Student: Which surface of the target does the binder cover?

Tutor: A helical patch of leucine, phenylalanine and histidine side chains, with neighbouring loops and a group of arginines. The target is a RelE/ParE family toxin from a type II toxin-antitoxin system of Campylobacterales. The structures and binding effects here are computed, not measured, and may be mistaken.

Student: The target sequence is: MQILLTNKAEKFLAKQYKGDPHGIHLVRLFIDTHLQESPNPTTLPNCAKLQGRYKSMGNLWRWRVGRYRIIGDVKSQQLTLEIIEITTRENAY

The starting design, a 64-residue minibinder, is: SEAARERREGLQDFIEIALAEGPARNMDAVRYVYRRSLAEAGPEERRELRRMFRSFLRRARRLQ

The predicted pose of the binder on its target:
């Protein structure tokens, strides 16, 4: 999959790295390995489909990495995953 | 501690992904996360992390 990060997601990674370099390193490793290399990242065991109020926002999925949640839009026709947001379990959907 | 919980959860995530996606091809990623977590862990946490990694290795062998 081609992986694109929004400015919001990139800013979160940069800001959060200062306080949690280990956790953010694992997030980057997950993106650069499993998300990038998987032919369908929604089949990964740490993936769940976003429901409730997010159902109306499109085809959104989340991946769990430690305390972090990666939220993305899988655009299957373009073989692209757009990471819209990265957040913590405390602030996650 | 919260840091210990986070390290344990991060390693567990990579282990579960590796077992689902192919542990042999994902062994290096799991081992890297394991070693990185050990470097920051105290004595009791190191024992738990070692148990997790040994369990992963046993499960990985059964899948081969």
């Amino acid at each position: 999959m081609q992986i694109l990060l929004t400015n919001k997601a990139e800013k979160f990674l940069a800001k959060q790295y200062k306080g949690d370099p280990h956790g953010i390193h694992l997030v980057r490793l997950f993106i650069d390995t499993h998300l990038q290399e998987s032919p369908n990242p929604t089949t990964l065991p740490n993936c769940a489909k976003l429901q409730g109020r997010y159902k109306s926002m499109g085809n959104l999925w989340r991946w769990r990495v430690g305390r972090y949640r990666i939220i993305g839009d899988v655009k299957s026709q373009q073989l692209t995953l757009e990471i819209i947001e990265i957040t913590t379990r405390e602030n996650a959907y | 501690s919260e840091a210990a919980r986070e390290r344990r959860e991060g390693l567990q995530d990579f282990i579960e992904i590796a077992l689902a996606e192919g542990p042999a091809r994902n062994m290096d990623a799991v081992r890297y996360v394991y070693r990185r977590s050990l470097a920051e862990a105290g004595p009791e946490e190191r024992r738990e992390l070692r148990r997790m990694f040994r369990s992963f290795l046993r499960r990985a062998r059964r899948l081969q």

Each step makes replacements in the best binder so far, the template. We begin with glutamine in place of Glu6, which lies against target Arg67 near the like-charged Asp20, and methionine in place of Val33, which touches target Leu26. Is this an improvement?

Tutor: No, a large predicted regression. The variant has no reliable placement on the target, so contacts cannot explain the loss, and neither replacement can be singled out.

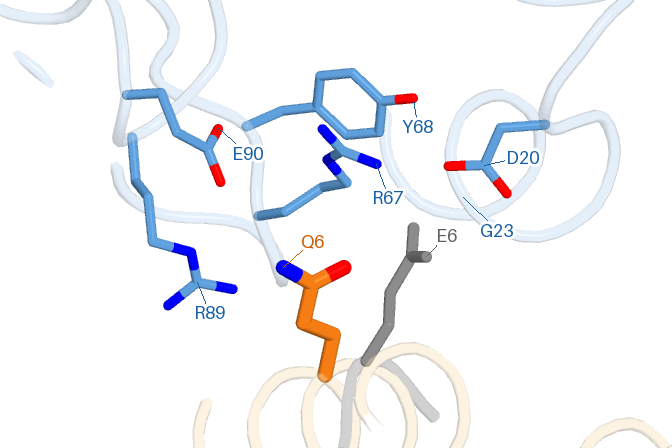
Glutamine in place of Glu6, overlaid on the template's pose, with the old side chain gray, the new one orange, and target residues including Asp20, Arg67 and Arg89 blue. Throughout, dashed lines are the polar contacts of just the one model drawn; the text goes by what most predictions agree on, which may be fewer bonds.

Student: Take aspartate in place of that same Glu6, with methionine in place of Glu21, which rests on target Leu44. Tighter or looser?

Tutor: Much tighter in the prediction, and this becomes the template. Binder Asp6 still lies against target Arg67 and now forms salt bridges with it and Arg89, while binder Met21 keeps the Leu44 contact. The shorter acid may position its charge better, and methionine is a more natural partner for leucine, but their shares of the gain are unknown.

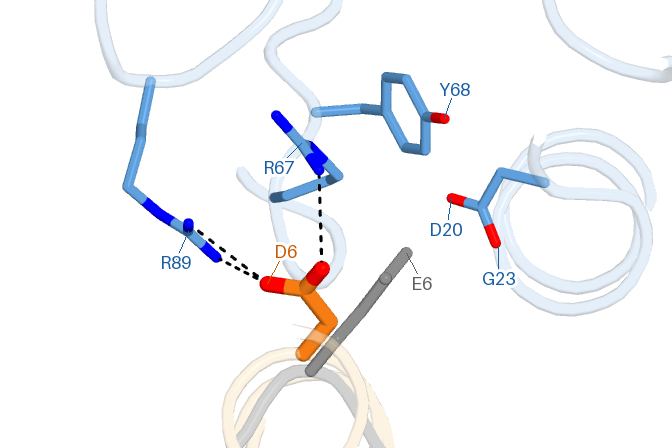
Aspartate in place of Glu6, with target Asp20, Arg67 and Arg89.

Student: In this template, binder Glu2 forms a salt bridge with target Arg89. How does arginine in place of Glu2 affect affinity?

Tutor: There is no discernible predicted effect, so the template stays. Arg2 finds no lasting partner, and binder Asp6 loses its bridge to target Arg67. Those particular charge pairs seem dispensable.

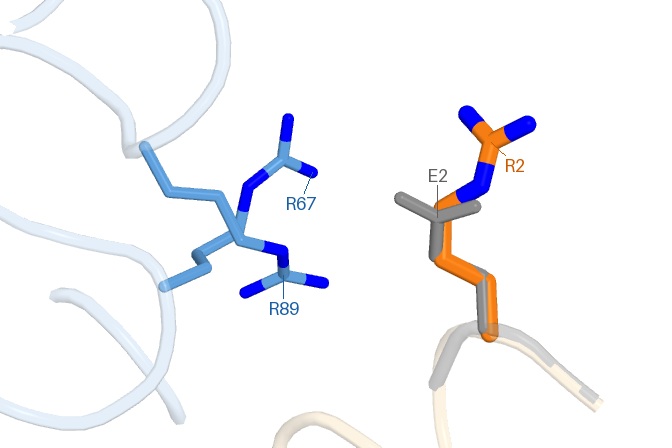
Arginine in place of Glu2, with target Arg67 and Arg89.

Student: Now glutamate in place of Asp6, the partner of those target arginines, and glutamine in place of Phe14, which sits against target Leu29, Phe30 and His34. Is binding unchanged?

Tutor: No, predicted binding drops sharply, and no dependable arrangement of the complex emerges. A polar amide probably serves that largely hydrophobic patch poorly, though the return to glutamate at position 6 may also cost something.

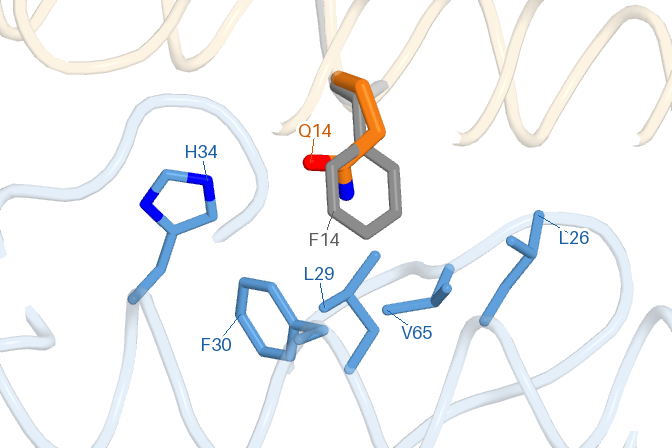
Glutamine in place of Phe14, overlaid on the template's pose, with target Leu26, Leu29, Phe30 and His34.

Student: If we put tyrosine in place of Glu16, which only grazes target Pro45, do we lose affinity?

Tutor: Yes, computed affinity falls. The tyrosine also just brushes Pro45, so the contacts do not explain the loss.

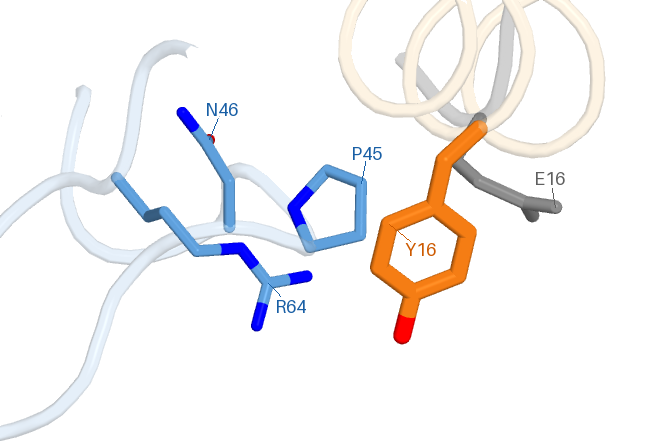
Tyrosine in place of Glu16, with target Pro45, Asn46 and Arg64.

Student: Consider alanine in place of Phe14, on the patch around target Phe30, and phenylalanine in place of Ser37, which hardly reaches target His22. Does this bind more tightly than the template?

Tutor: No, binding is predicted to be far weaker, and the binder's position is uncertain. Alanine probably leaves the patch uncovered, although a bulky ring at position 37 could be harmful too.

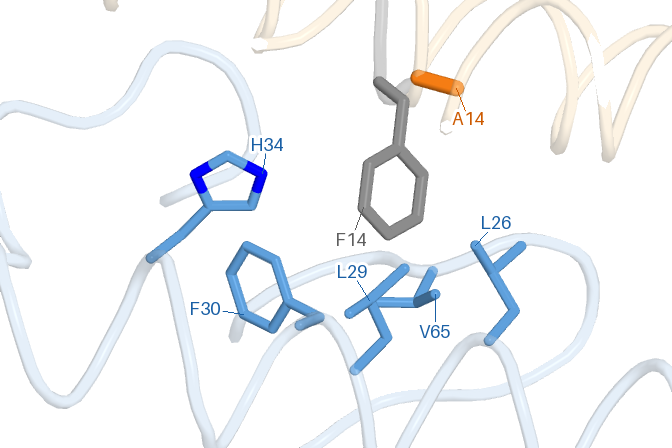
Alanine in place of Phe14, with target Leu26, Leu29, Phe30 and His34.

Student: On the binder's second helix, Val33 touches target Leu26, and Arg36 touches target His25. Does leucine in place of Val33, with glutamine in place of Arg36, improve binding?

Tutor: No, the prediction is a large regression. Leu33 still meets target Leu26, while Gln36 only skims target His22. On the binder's first helix, Phe14 and Met21 gain contacts with target His34, but Asp13 loses its packing against target Arg64 and its hydrogen bond to the Gly66 backbone. The larger leucine may shift how the whole binder sits.

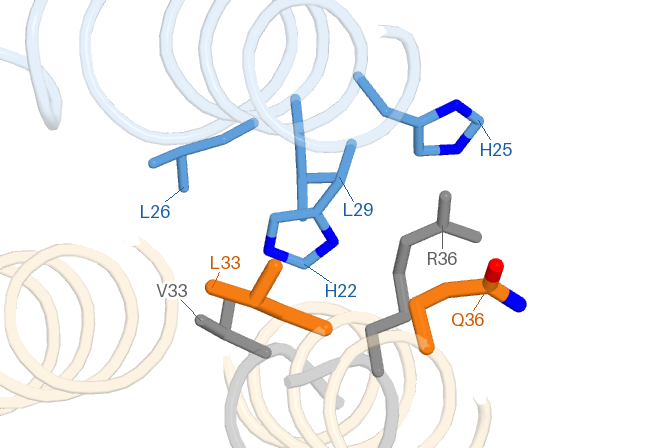
Leucine in place of Val33 and glutamine in place of Arg36, with target His22, His25 and Leu26.

Student: Binder Asp13 has that packing and hydrogen bond in the template, plus a salt bridge to target Arg64. Tighter or looser with glutamate in place of Asp13?

Tutor: Much looser, as modelled. Glu13 touches target Arg64 and Val65 and keeps the hydrogen bond, but the salt bridge goes, as does the contact between binder Ile17 and target Asn46. The charge is the same, so the extra methylene probably carries the carboxylate out of position.

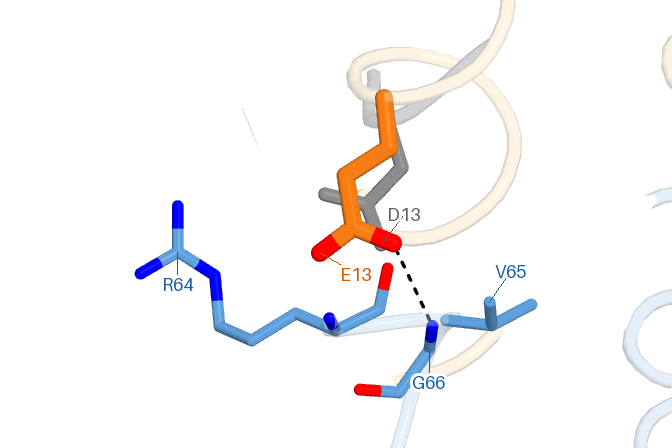
Glutamate in place of Asp13, with target Arg64, Val65 and Gly66.

Student: Pair that same replacement with arginine in place of Glu9, which forms a salt bridge with target Arg89. What happens to affinity?

Tutor: Predicted affinity decreases greatly. Binder Glu13 again lacks its salt bridge, Arg9 has no stable contact, and Asp6 loses its bridge to target Arg67. A positive charge near target Arg89 seems unhelpful, but Glu13 alone causes a large loss, so the cost of Arg9 is unclear.

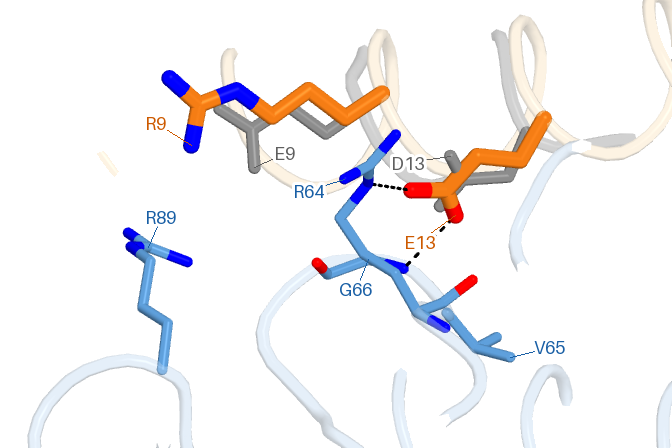
Glutamate in place of Asp13 and arginine in place of Glu9, with target Arg64, Gly66 and Arg89.

Student: Does glutamine in place of Arg36 by itself, at the contact with target His25, leave binding unchanged?

Tutor: Yes, essentially unchanged in the prediction, and the template stays. Gln36 just grazes target His22, while binder Glu2 and Arg7 lose their contacts with target Arg89 and His22, respectively. The earlier loss therefore points to leucine at position 33, alone or in combination with Gln36.

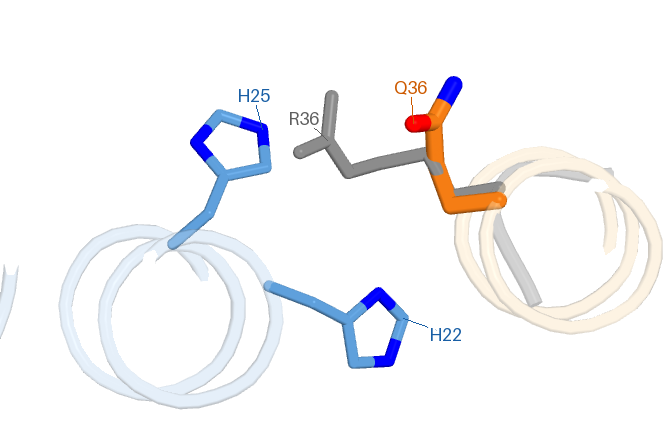
Glutamine in place of Arg36, with target His22 and His25.

Student: Binder Glu2 pairs with target Arg89, and binder Arg5 lies against that arginine despite their like charges. With lysine in place of Glu2 and glutamate in place of Arg5, do we lose affinity?

Tutor: Yes, it is expected to fall. Lys2 sits near the positive target Arg67, Glu5 makes no lasting contact, and binder Asp6 loses its bridge to Arg67. Since arginine is tolerated at position 2, losing Arg5's packing is a plausible cause, though this step does not isolate it.

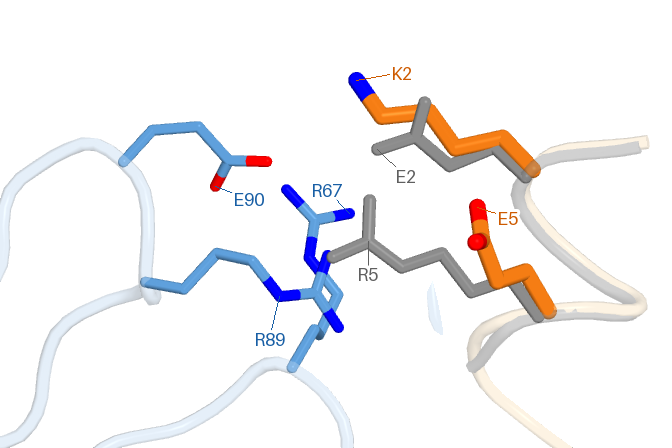
Lysine in place of Glu2 and glutamate in place of Arg5, with target Arg67, Arg89 and Glu90.

Student: Ala29, on the binder's second helix, has no consistent contact with the target. Does valine in place of Ala29 bind more tightly than the template?

Tutor: Yes, it is predicted to bind more tightly, and it becomes the template. Binder Val29 reaches target Leu29. Its added methyl groups probably fill space that alanine leaves open, extending the hydrophobic contact.

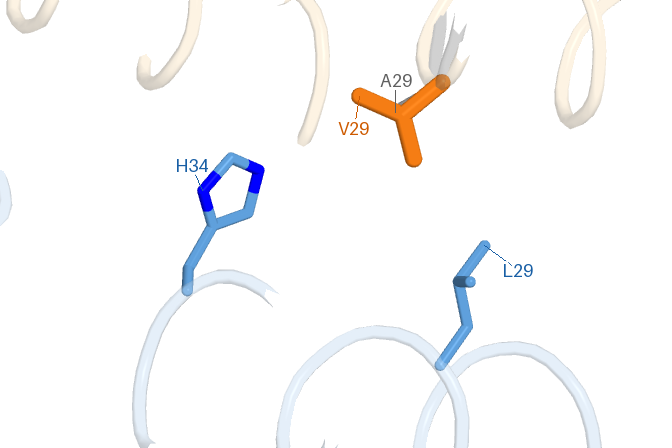
Valine in place of binder Ala29, with target Leu29 and His34.

Student: Next is glutamate in place of Ile17, which nestles among target Phe30, His34, Pro45 and Asn46, with histidine in place of Arg36, beside target His25. Is that an improvement?

Tutor: No, a large computed regression, with no trustworthy placement of the binder. Burying a charge where isoleucine sits is the likely problem. Position 36 tolerates glutamine, but that does not clear histidine.

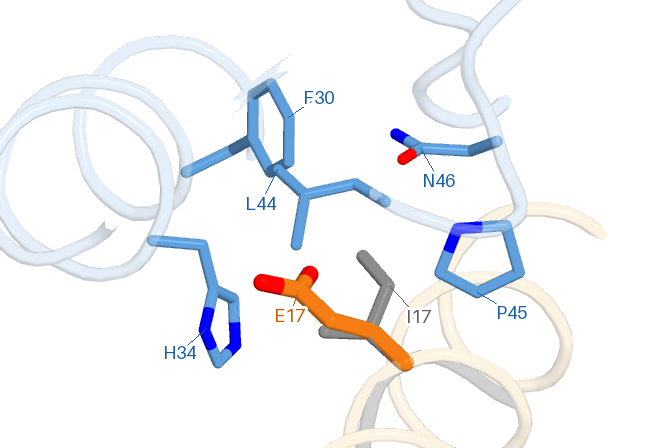
Glutamate in place of Ile17, overlaid on the template's pose, with target Phe30, His34, Pro45 and Asn46.

Student: Tighter or looser with alanine in place of Glu2, the salt-bridge partner of target Arg89?

Tutor: Neither, really, according to the prediction, so the template keeps Glu2. Alanine has no steady partner. Binder Asp6 and Glu9 also pair with target Arg89, which may make this bridge redundant.

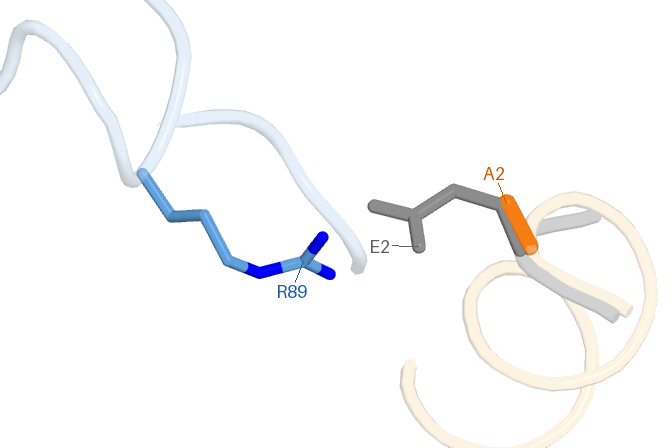
Alanine in place of Glu2, with target Arg89.

Student: What is the effect on affinity of proline in place of Arg5, which leans on target Arg89?

Tutor: Modelled affinity decreases. Pro5 makes no lasting target contact, and proline may also disturb the helix. Both variants that replace Arg5 fare worse, suggesting that its packing outweighs the charge repulsion.

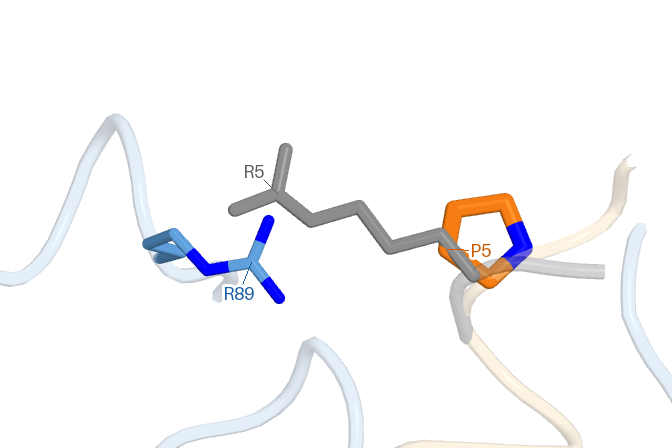
Proline in place of Arg5, with target Arg89.

Student: Take glutamate in place of Asp13, at target Arg64 and Gly66, with serine in place of Phe14, which in this template covers target Leu26, Leu29, Phe30 and His34. Does binding stay the same?

Tutor: No, predicted binding goes down steeply, and the complex has no well-defined arrangement. A small polar serine probably cannot stand in for the ring, but Glu13 is damaging enough alone to obscure its contribution.

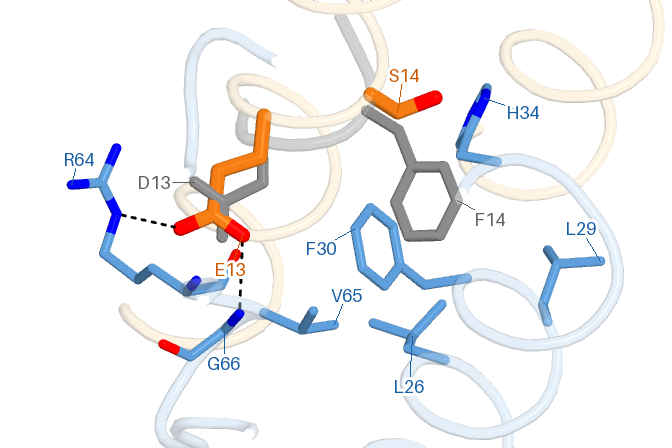
Glutamate in place of Asp13 and serine in place of Phe14, with target Leu26, Leu29, Phe30, His34, Arg64 and Gly66.

Student: Suppose we put leucine in place of Phe14, on that same patch, and valine in place of Ile17, between target Phe30, His34, Pro45 and Asn46. Do we lose affinity?

Tutor: Yes, predicted affinity falls a long way. Val17 keeps isoleucine's partners, but Leu14 holds only target Leu26 and Phe30, losing Leu29 and His34. New contacts from binder Glu16 and Met21 do not compensate. The missing breadth of the ring is a likely reason, though the smaller valine may contribute.

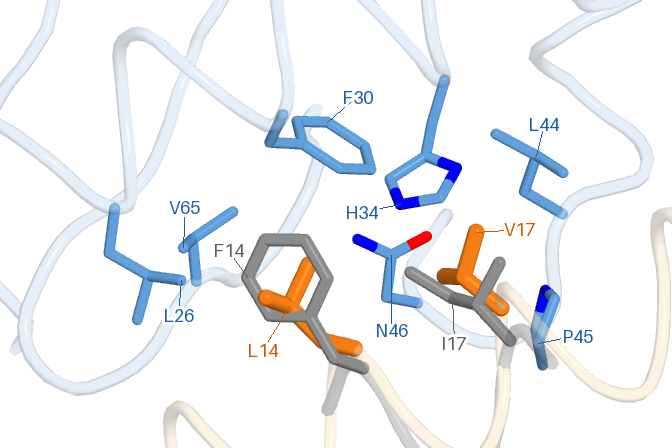
Leucine in place of Phe14 and valine in place of Ile17, with target Leu26, Phe30, His34, Pro45 and Asn46.

Student: Which design is best overall?

Tutor: The one with aspartate in place of Glu6, methionine in place of Glu21 and valine in place of Ala29, which is predicted to bind far better than the start. Its sequence is: SEAARDRREGLQDFIEIALAMGPARNMDVVRYVYRRSLAEAGPEERRELRRMFRSFLRRARRLQ

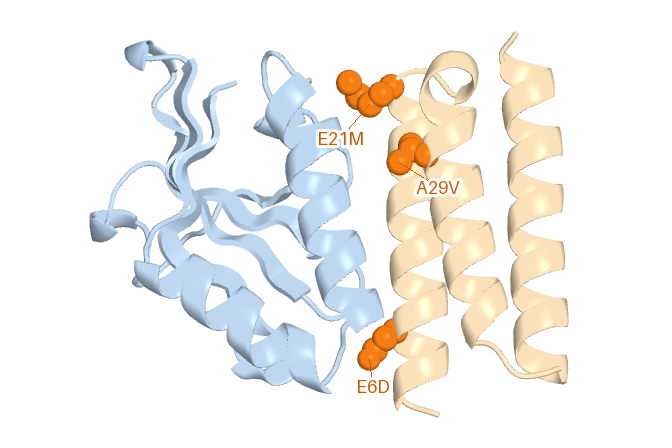
The whole final complex, with the target pale blue, the binder pale orange and the side chains that differ from the start as orange spheres.

Student: So what does this target want from a binder?

Tutor: The predictions favor a closely fitted hydrophobic centre. The binder's first helix supplies the broad ring of Phe14 over target Leu26, Leu29, Phe30 and His34, with Ile17 alongside and Met21 on target Leu44. Its second helix supplies compact valines at 29 and 33, against target Leu29 and Leu26.

They also favor short acids facing the target's arginines: Asp13 for Arg64 and the Gly66 backbone, and probably Asp6 for Arg67 and Arg89, supported by Glu9. Binder Arg5 and Glu16 look worth keeping, while positions 2 and 36 allow some variation.

They argue against lengthening binder Asp13, even with its charge preserved. Less certainly, because the evidence comes from paired replacements, they disfavor smaller or polar side chains at 14, a charge at 17 and extra bulk at 33.